Researcher: The one cysteine in this site sits on a helix of the target, anti-sigma F factor from Sporosarcina. The binder is a 69-residue miniprotein.

Target: MNNEMMLSFVAIEENEALARMAMTCFITPLDPTIEEISEFKTIVSEAVTNAILHGYDCDGKSIVTIHATIEDDKVTMTVRDEGAGIANIEQAMEPMYTTRPHMERSGMGFTIMESFSDSLSVESNVGSGTVVKFEKRFSPVTETSRMR

Starting binder: PSDEEVIEVLKEMFDYGAREGYSAKQFVMDAYVFLKEAAKDNEMAKAIVDDYERKGSDSLFLSSILILI

Structure prediction before any mutation:
């Protein structure tokens, strides 16, 4: 199937849940596995939390924008802020410790986002904001499925 | 069952499906069976089931559940 959406909202903590729910509904027509839904929810949550918290410090007024497309079985998504930006993208994308991969706050969750996506890229300039882009290819729908 | 009890069972079913590699189809089928029974004594479950049976859309039904959990 093909589809496209754009969602904008202010930087408050509650809007992470709004974004996560909206994007989860956007992909349900692809008949994803439950594991794929869970992974996608995590990617959205981490990317949006970074924009709200690290980009804007939850200022309640600055705008986070999501743009997403579906092309057959591939979802492409960007999460954009015009906030603080990331000084050292390479360091931010490295795991903090190999024995502690769950230390999310120190790594902004890029490691887990990368592991759950087929492609992840981050473009950022200090003082100008950040764009996180990922692609995820979902399992094909079979003709024997009742799912539409 | 109460709304909270229905939601908790749906959460448990979702978590089980993620661990066991369920398709959305298998989850929808399991959730429908549960919600159809719950609908006898729960109005939230009845509304969800009635909408699904009227529209015949697995993706809308799944989305309705995911919003709750």
């Amino acid at each position: 199937m093909n589809n496209e959406m754009m969602l904008s909202f202010v930087a408050i903590e509650e809007n992470e849940a709004l974004a996560r729910m909206a994007m989860t509904c956007f992909i349900t027509p692809l008949d994803p596995t439950i594991e794929e839904i869970s992974e996608f929810k995590t990617i959205v949550s981490e990317a949006v939390t970074n924009a709200i918290l690290h980009g804007y410090d939850c200022d309640g007024k600055s705008i986070v924008t999501i743009h997403a497309t579906i092309e057959d079985d591939k979802v492409t998504m960007t999460v954009r802020d015009e906030g603080a930006g990331i000084a050292n993208i390479e360091q931010a994308m490295e795991p903090m410790y190999t024995t502690r991969p769950h230390m999310e706050r120190s790594g902004m969750g890029f490691t887990i986002m990368e592991s759950f996506s087929d492609s992840l890229s981050v473009e950022s300039n200090v003082g100008s904001g950040t764009v996180v882009k990922f692609e995820k290819r979902f399992s094909p729908v079979t003709e024997t499925s009742r799912m539409r | 069952p109460s709304d909270e009890e229905v939601i908790e069972v749906l959460k448990e079913m979702f978590d089980y499906g993620a661990r066991e590699g369920y398709s959305a189809k298998q989850f929808v089928m399991d959730a429908y069976v549960f919600l159809k029974e719950a609908a006898k004594d729960n109005e939230m479950a009845k509304a969800i089931v009635d909408d699904y049976e009227r529209k015949g859309s697995d993706s809308l039904f799944l989305s309705s559940i995911l919003i709750l959990i």

Modeller: The structures and outcomes here are all unverified predictions from a model, not measurements. The starting binder has no reliable placement on the target. Each step is compared with the parent sequence, the best design so far, and swaps always refer to the binder.

Researcher: I'm tempted to drop S23G. Would that mean missing a better binder?

Modeller: No, predicted binding is about the same. Removing this loop serine's side chain leaves the placement just as uncertain, so the parent sequence stays.

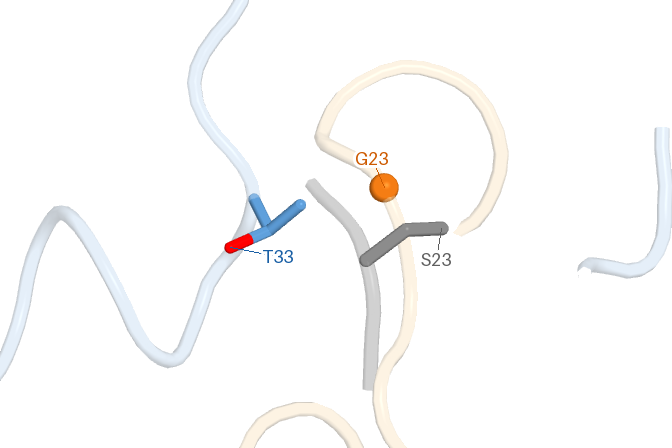
S23G near target T33, with the old side chain in gray, the new in orange and target residues in blue. The close-ups each come from a single predicted structure, whose polar contacts are dashed; a bond that most other predictions lack is treated as absent in the text.

Researcher: Does G17R+S57G make the binder stickier?

Modeller: No, it is predicted to be less sticky. The first helix gains a long, positive side chain and a loop gains a flexible glycine, but there are no trustworthy contacts to implicate either swap.

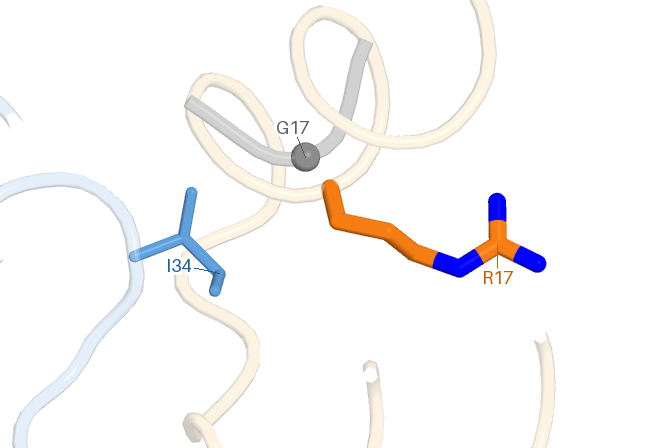
G17R near target I34.

Researcher: Briefly, what does A18P do to binding?

Modeller: It impairs it in the model. The placement remains unresolved, but position 18 is in the first helix, and proline, lacking a backbone amide hydrogen, may disrupt it.

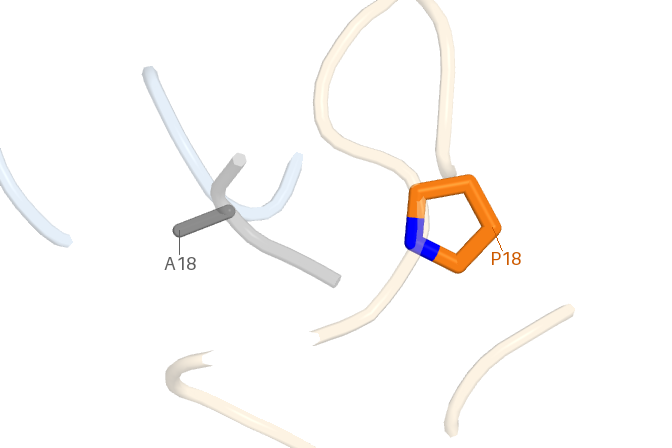
A18P, with the old binder overlaid on the new pose and no target residue near enough to draw.

Researcher: Gain, loss or no change from D58M+S59F?

Modeller: A predicted loss. Two polar residues in the fourth helix become larger and hydrophobic without giving the binder a definite seat. Their effects can't be separated.

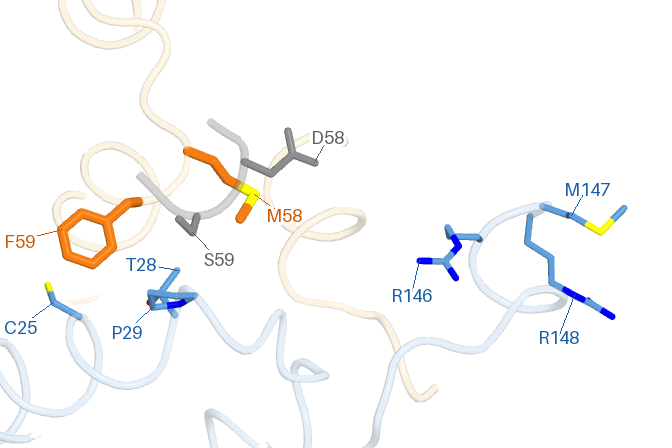
S59F and D58M near target C25, T28, P29, R146, M147 and R148.

Researcher: Quick question: does A18K make it bind better?

Modeller: No, computed binding stays about the same, and the docking is still uncertain. Lysine is comfortable in helices, which may be why it is tolerated where proline is not.

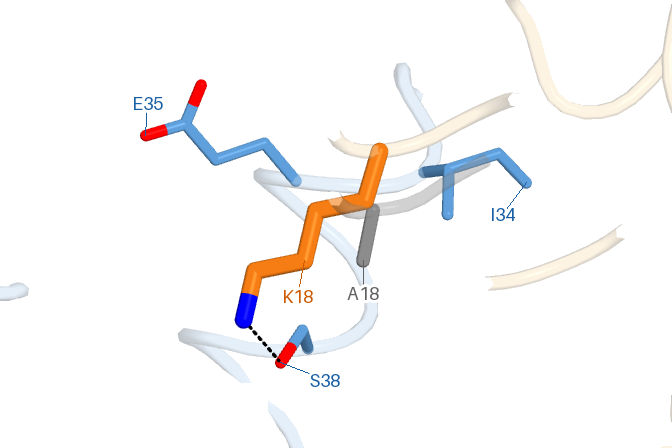
A18K near target I34, E35 and S38.

Researcher: If Y22F goes in, is the complex more or less stable?

Modeller: Less stable, by prediction. This loop residue keeps its ring and loses its hydroxyl. Without a dependable pose, I can't say why that matters.

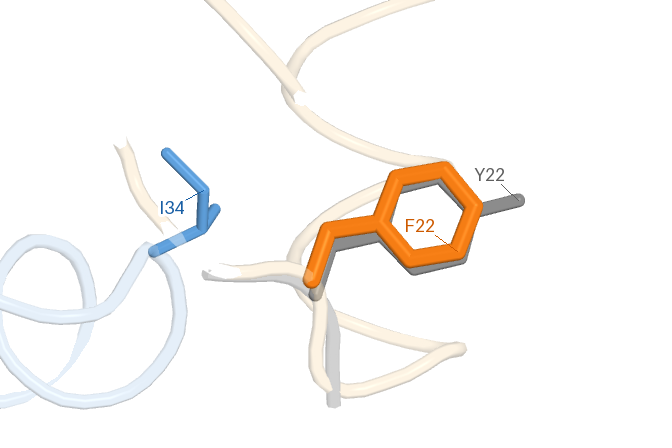
Y22F near target I34.

Researcher: Would dropping A18P+D58A mean missing a better binder?

Modeller: No, drop it; predicted binding declines, with no clear placement. A18P is unfavorable alone, so this says little about trimming the aspartate in the fourth helix.

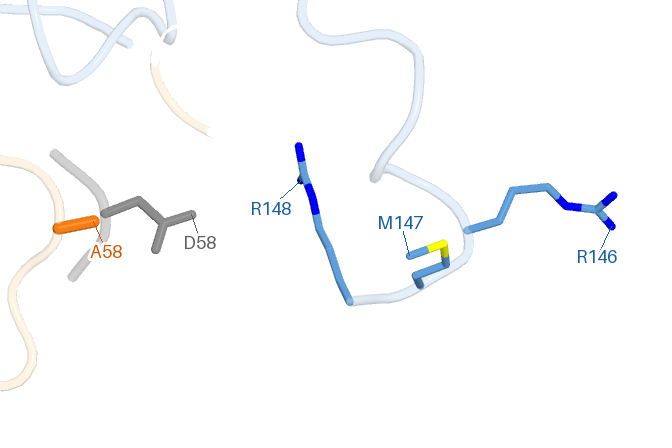
D58A near target R146, M147 and R148.

Researcher: Is the binder stickier with F14H+D58E?

Modeller: No, less sticky in the model. A hydrophobic ring in the first helix becomes smaller and more polar, while the acid at 58 lengthens. The pose is too uncertain to show which matters.

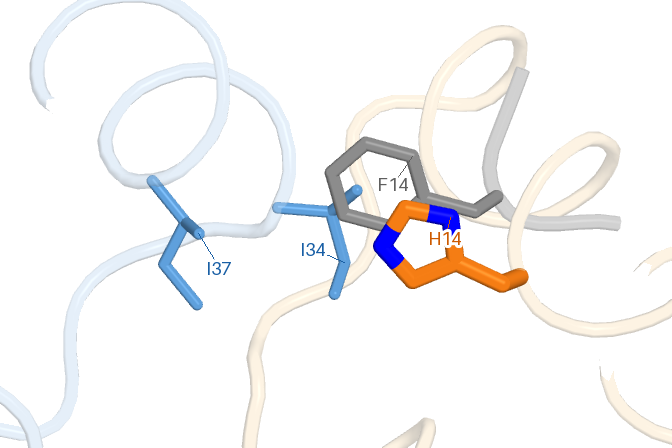
F14H near target I34 and I37.

Researcher: In short, how does L66F affect binding?

Modeller: It is expected to impair it. A rigid ring replaces leucine in the fourth helix, and no reliable contacts explain the loss. The parent sequence is still the starting one.

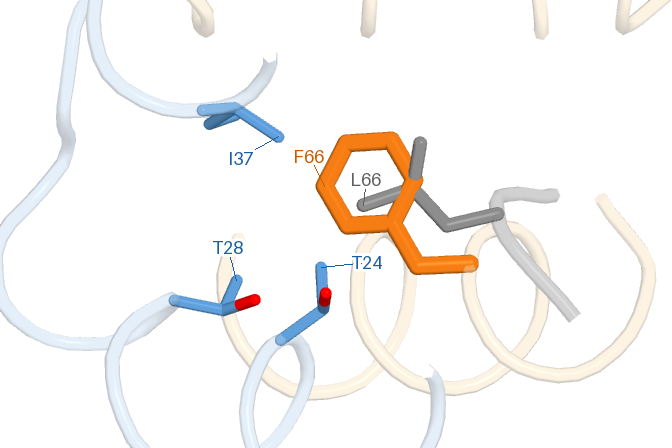
L66F near target T24, T28 and I37.

Researcher: Is S23R a gain, a loss or no change?

Modeller: A large predicted gain, and it enters the parent sequence. With serine the binder has no settled position. Now R23 hydrogen-bonds to the backbone of target D31 and S139, and lies against both residues and V141, all in loops. Arginine has a long reach and several hydrogen-bond donors suited to backbone carbonyls. It probably anchors the binder by bridging these two loops, which serine and glycine are too small to do.

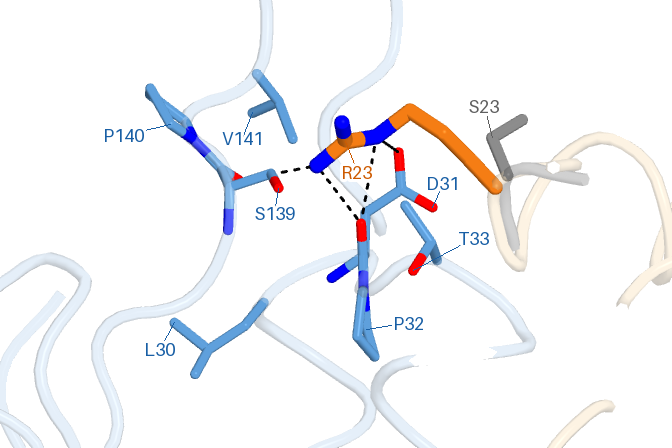
S23R among target L30, D31, P32, T33, S139, P140 and V141.

Researcher: Does F14W make it bind the target better?

Modeller: Yes, predicted binding goes up, so W14 is carried forward. Both rings rest on target I34 and I37, but the broader tryptophan plausibly covers these hydrophobic helix residues more fully. R23 also gains contact with target P32 and T33, while binder S63 loses its packing against target C25, so a shift in seating may contribute.

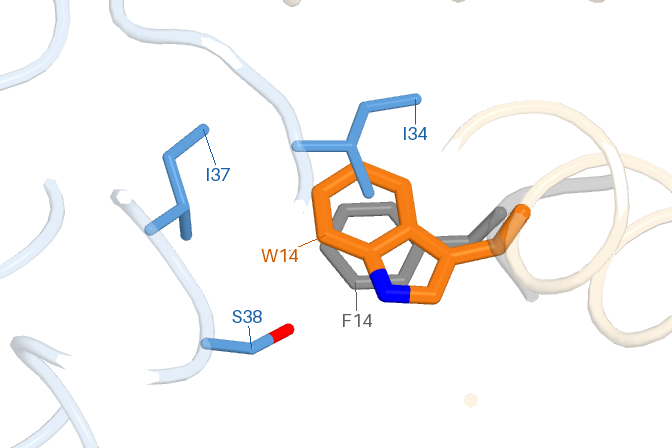
F14W beside target I34, I37 and S38.

Researcher: With A18V, is the complex more or less stable?

Modeller: The model has it less stable. Alanine and valine both sit against target I34, so the contacts don't explain it. Valine branches close to the backbone and suits helices less well than alanine or lysine. Helix preference could account for this as well as the earlier proline and lysine results.

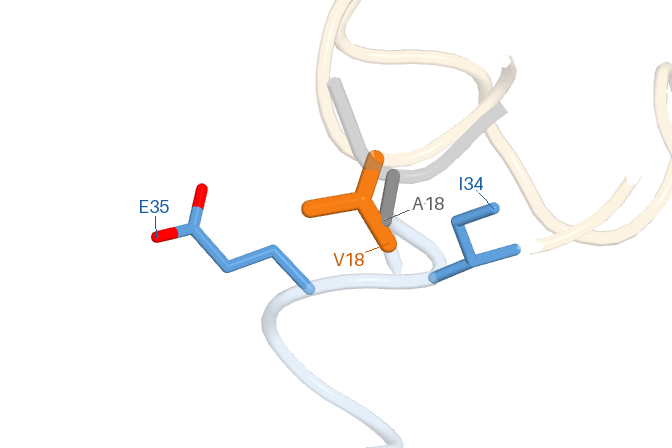
A18V beside target I34 and E35.

Researcher: If I drop L66S, do I miss a better binder?

Modeller: No, it is predicted to bind about the same. Leucine only grazes target M21 and T24, and serine trades that for a hydrogen bond to target K41. The exchange seems roughly even, and the parent sequence keeps L66.

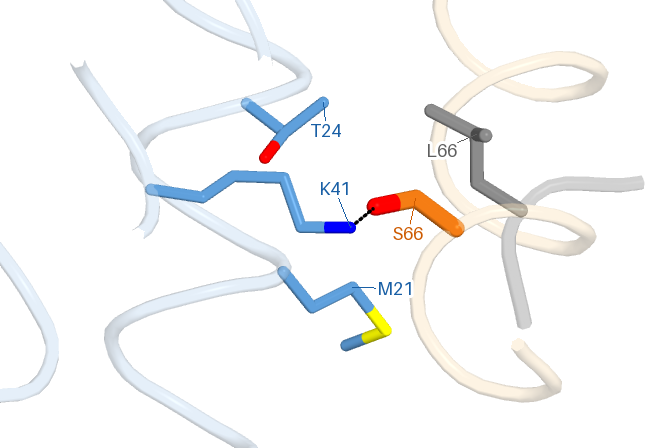
L66S near target M21, T24 and K41.

Researcher: Does S57D+S59Y make it stickier?

Modeller: No, it is modelled as less sticky. Loop residue S57 brushes target R148, whereas aspartate finds no lasting partner. S59 hydrogen-bonds to target T28 and the backbone of R148. Tyrosine gives up those bonds, instead leaning on T28, P29, M147 and R148 and bonding to the M147 backbone. Touching more residues needn't mean fitting better, though either swap could be responsible.

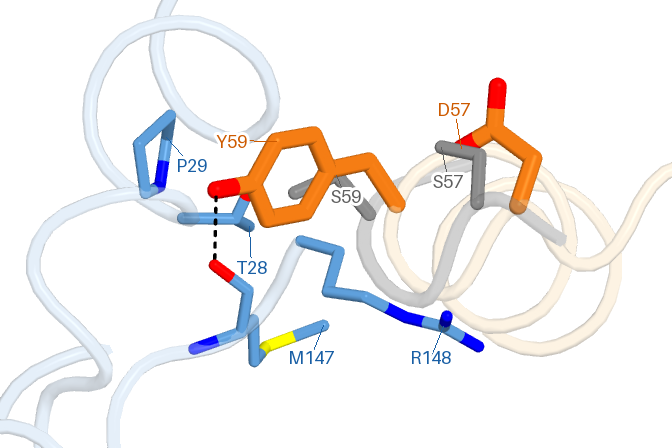
S59Y and S57D near target T28, P29, M147 and R148.

Researcher: Briefly, L62E and binding?

Modeller: It impairs predicted binding severely. L62, in the fourth helix, only lightly touches target T28, I37 and M147, and glutamate holds no consistent contact. Binder K25 newly meets target D31, and binder I67 meets target M21, suggesting the binder shifts. A charge may be costly beside this largely nonpolar patch, or the leucine may support the binder's own fold.

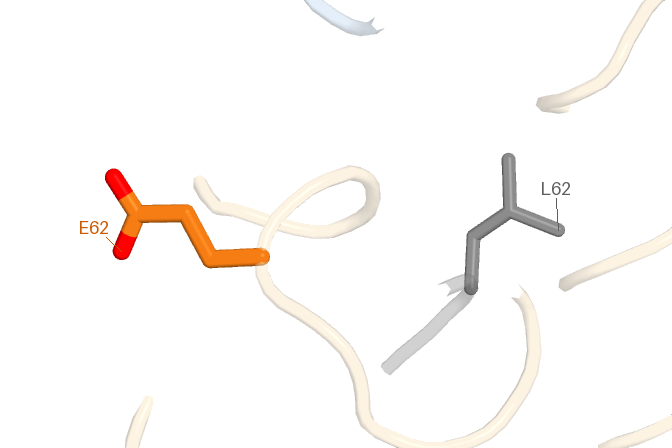
L62E, with the old binder overlaid on the new pose and no target residue near enough to draw.

Researcher: Gain, loss or no change from S59V+S63A?

Modeller: A predicted gain, and both swaps join the parent sequence. Position 59 exchanges its hydrogen bonds to target T28 and R148 for valine nestling against C25, T28 and P29. A compact nonpolar side chain seems suited to that cysteine, threonine methyl and proline ring. Position 63 skims target M21 and C25 before and after, though alanine may steady the fourth helix. Neither swap appears alone, so the credit belongs to the pair.

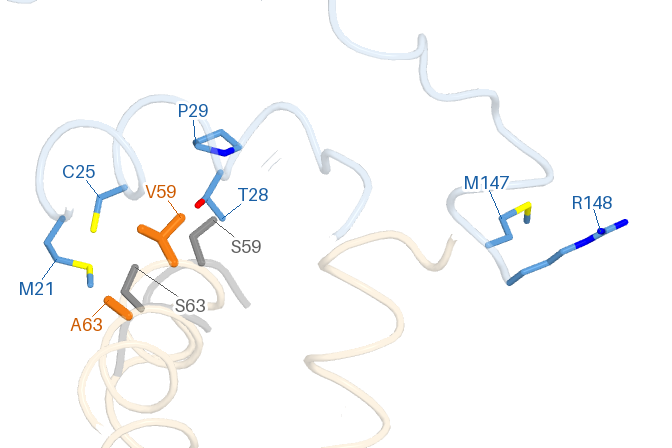
S59V and S63A near target M21, C25, T28, P29, M147 and R148.

Researcher: Which design comes out best overall?

Modeller: The one carrying F14W+S23R+S59V+S63A. Its predicted binding is far better than at the start, and its interface is modelled with confidence.

Final binder: PSDEEVIEVLKEMWDYGAREGYRAKQFVMDAYVFLKEAAKDNEMAKAIVDDYERKGSDVLFLASILILI

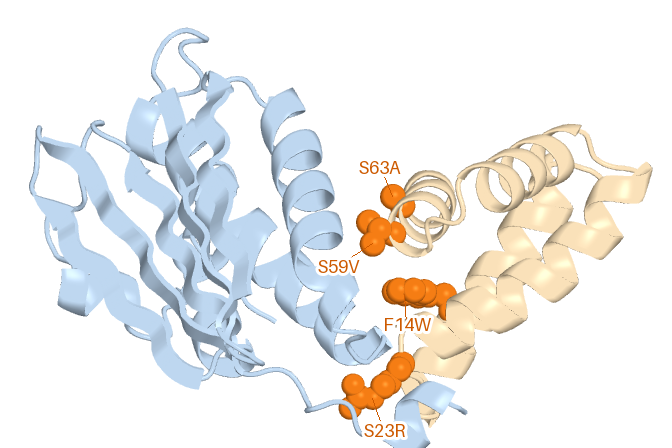
The final complex, with the target in pale blue, the binder in pale orange and the changed side chains as orange spheres.

Researcher: So what does this target want from a binder?

Modeller: Above all, the predictions favor arginine at binder position 23. In the final design it hydrogen-bonds to the backbone of target D31, S139 and P140, and also rests against P32, T33 and V141. Its neighbors bond through their own backbones: Y22 to target I34, A24 to D31 and P32, and K25 to D31.

They also favor hydrophobic cover for target I34, from binder W14, A18 and F27, with the large ring at 14 reaching I37 too. Along the fourth helix they favor compact valine at 59 against target C25, T28 and P29, paired with alanine at 63, and keeping leucine at 62.

Glutamate at 62 is the clearest thing to avoid, followed by proline or valine at 18. Phenylalanine at 22 or 66 also fares worse, though only in designs with an uncertain pose. Both pairs that put an aromatic ring at 59 lose ground in the model, but the ring's own part in that is unresolved.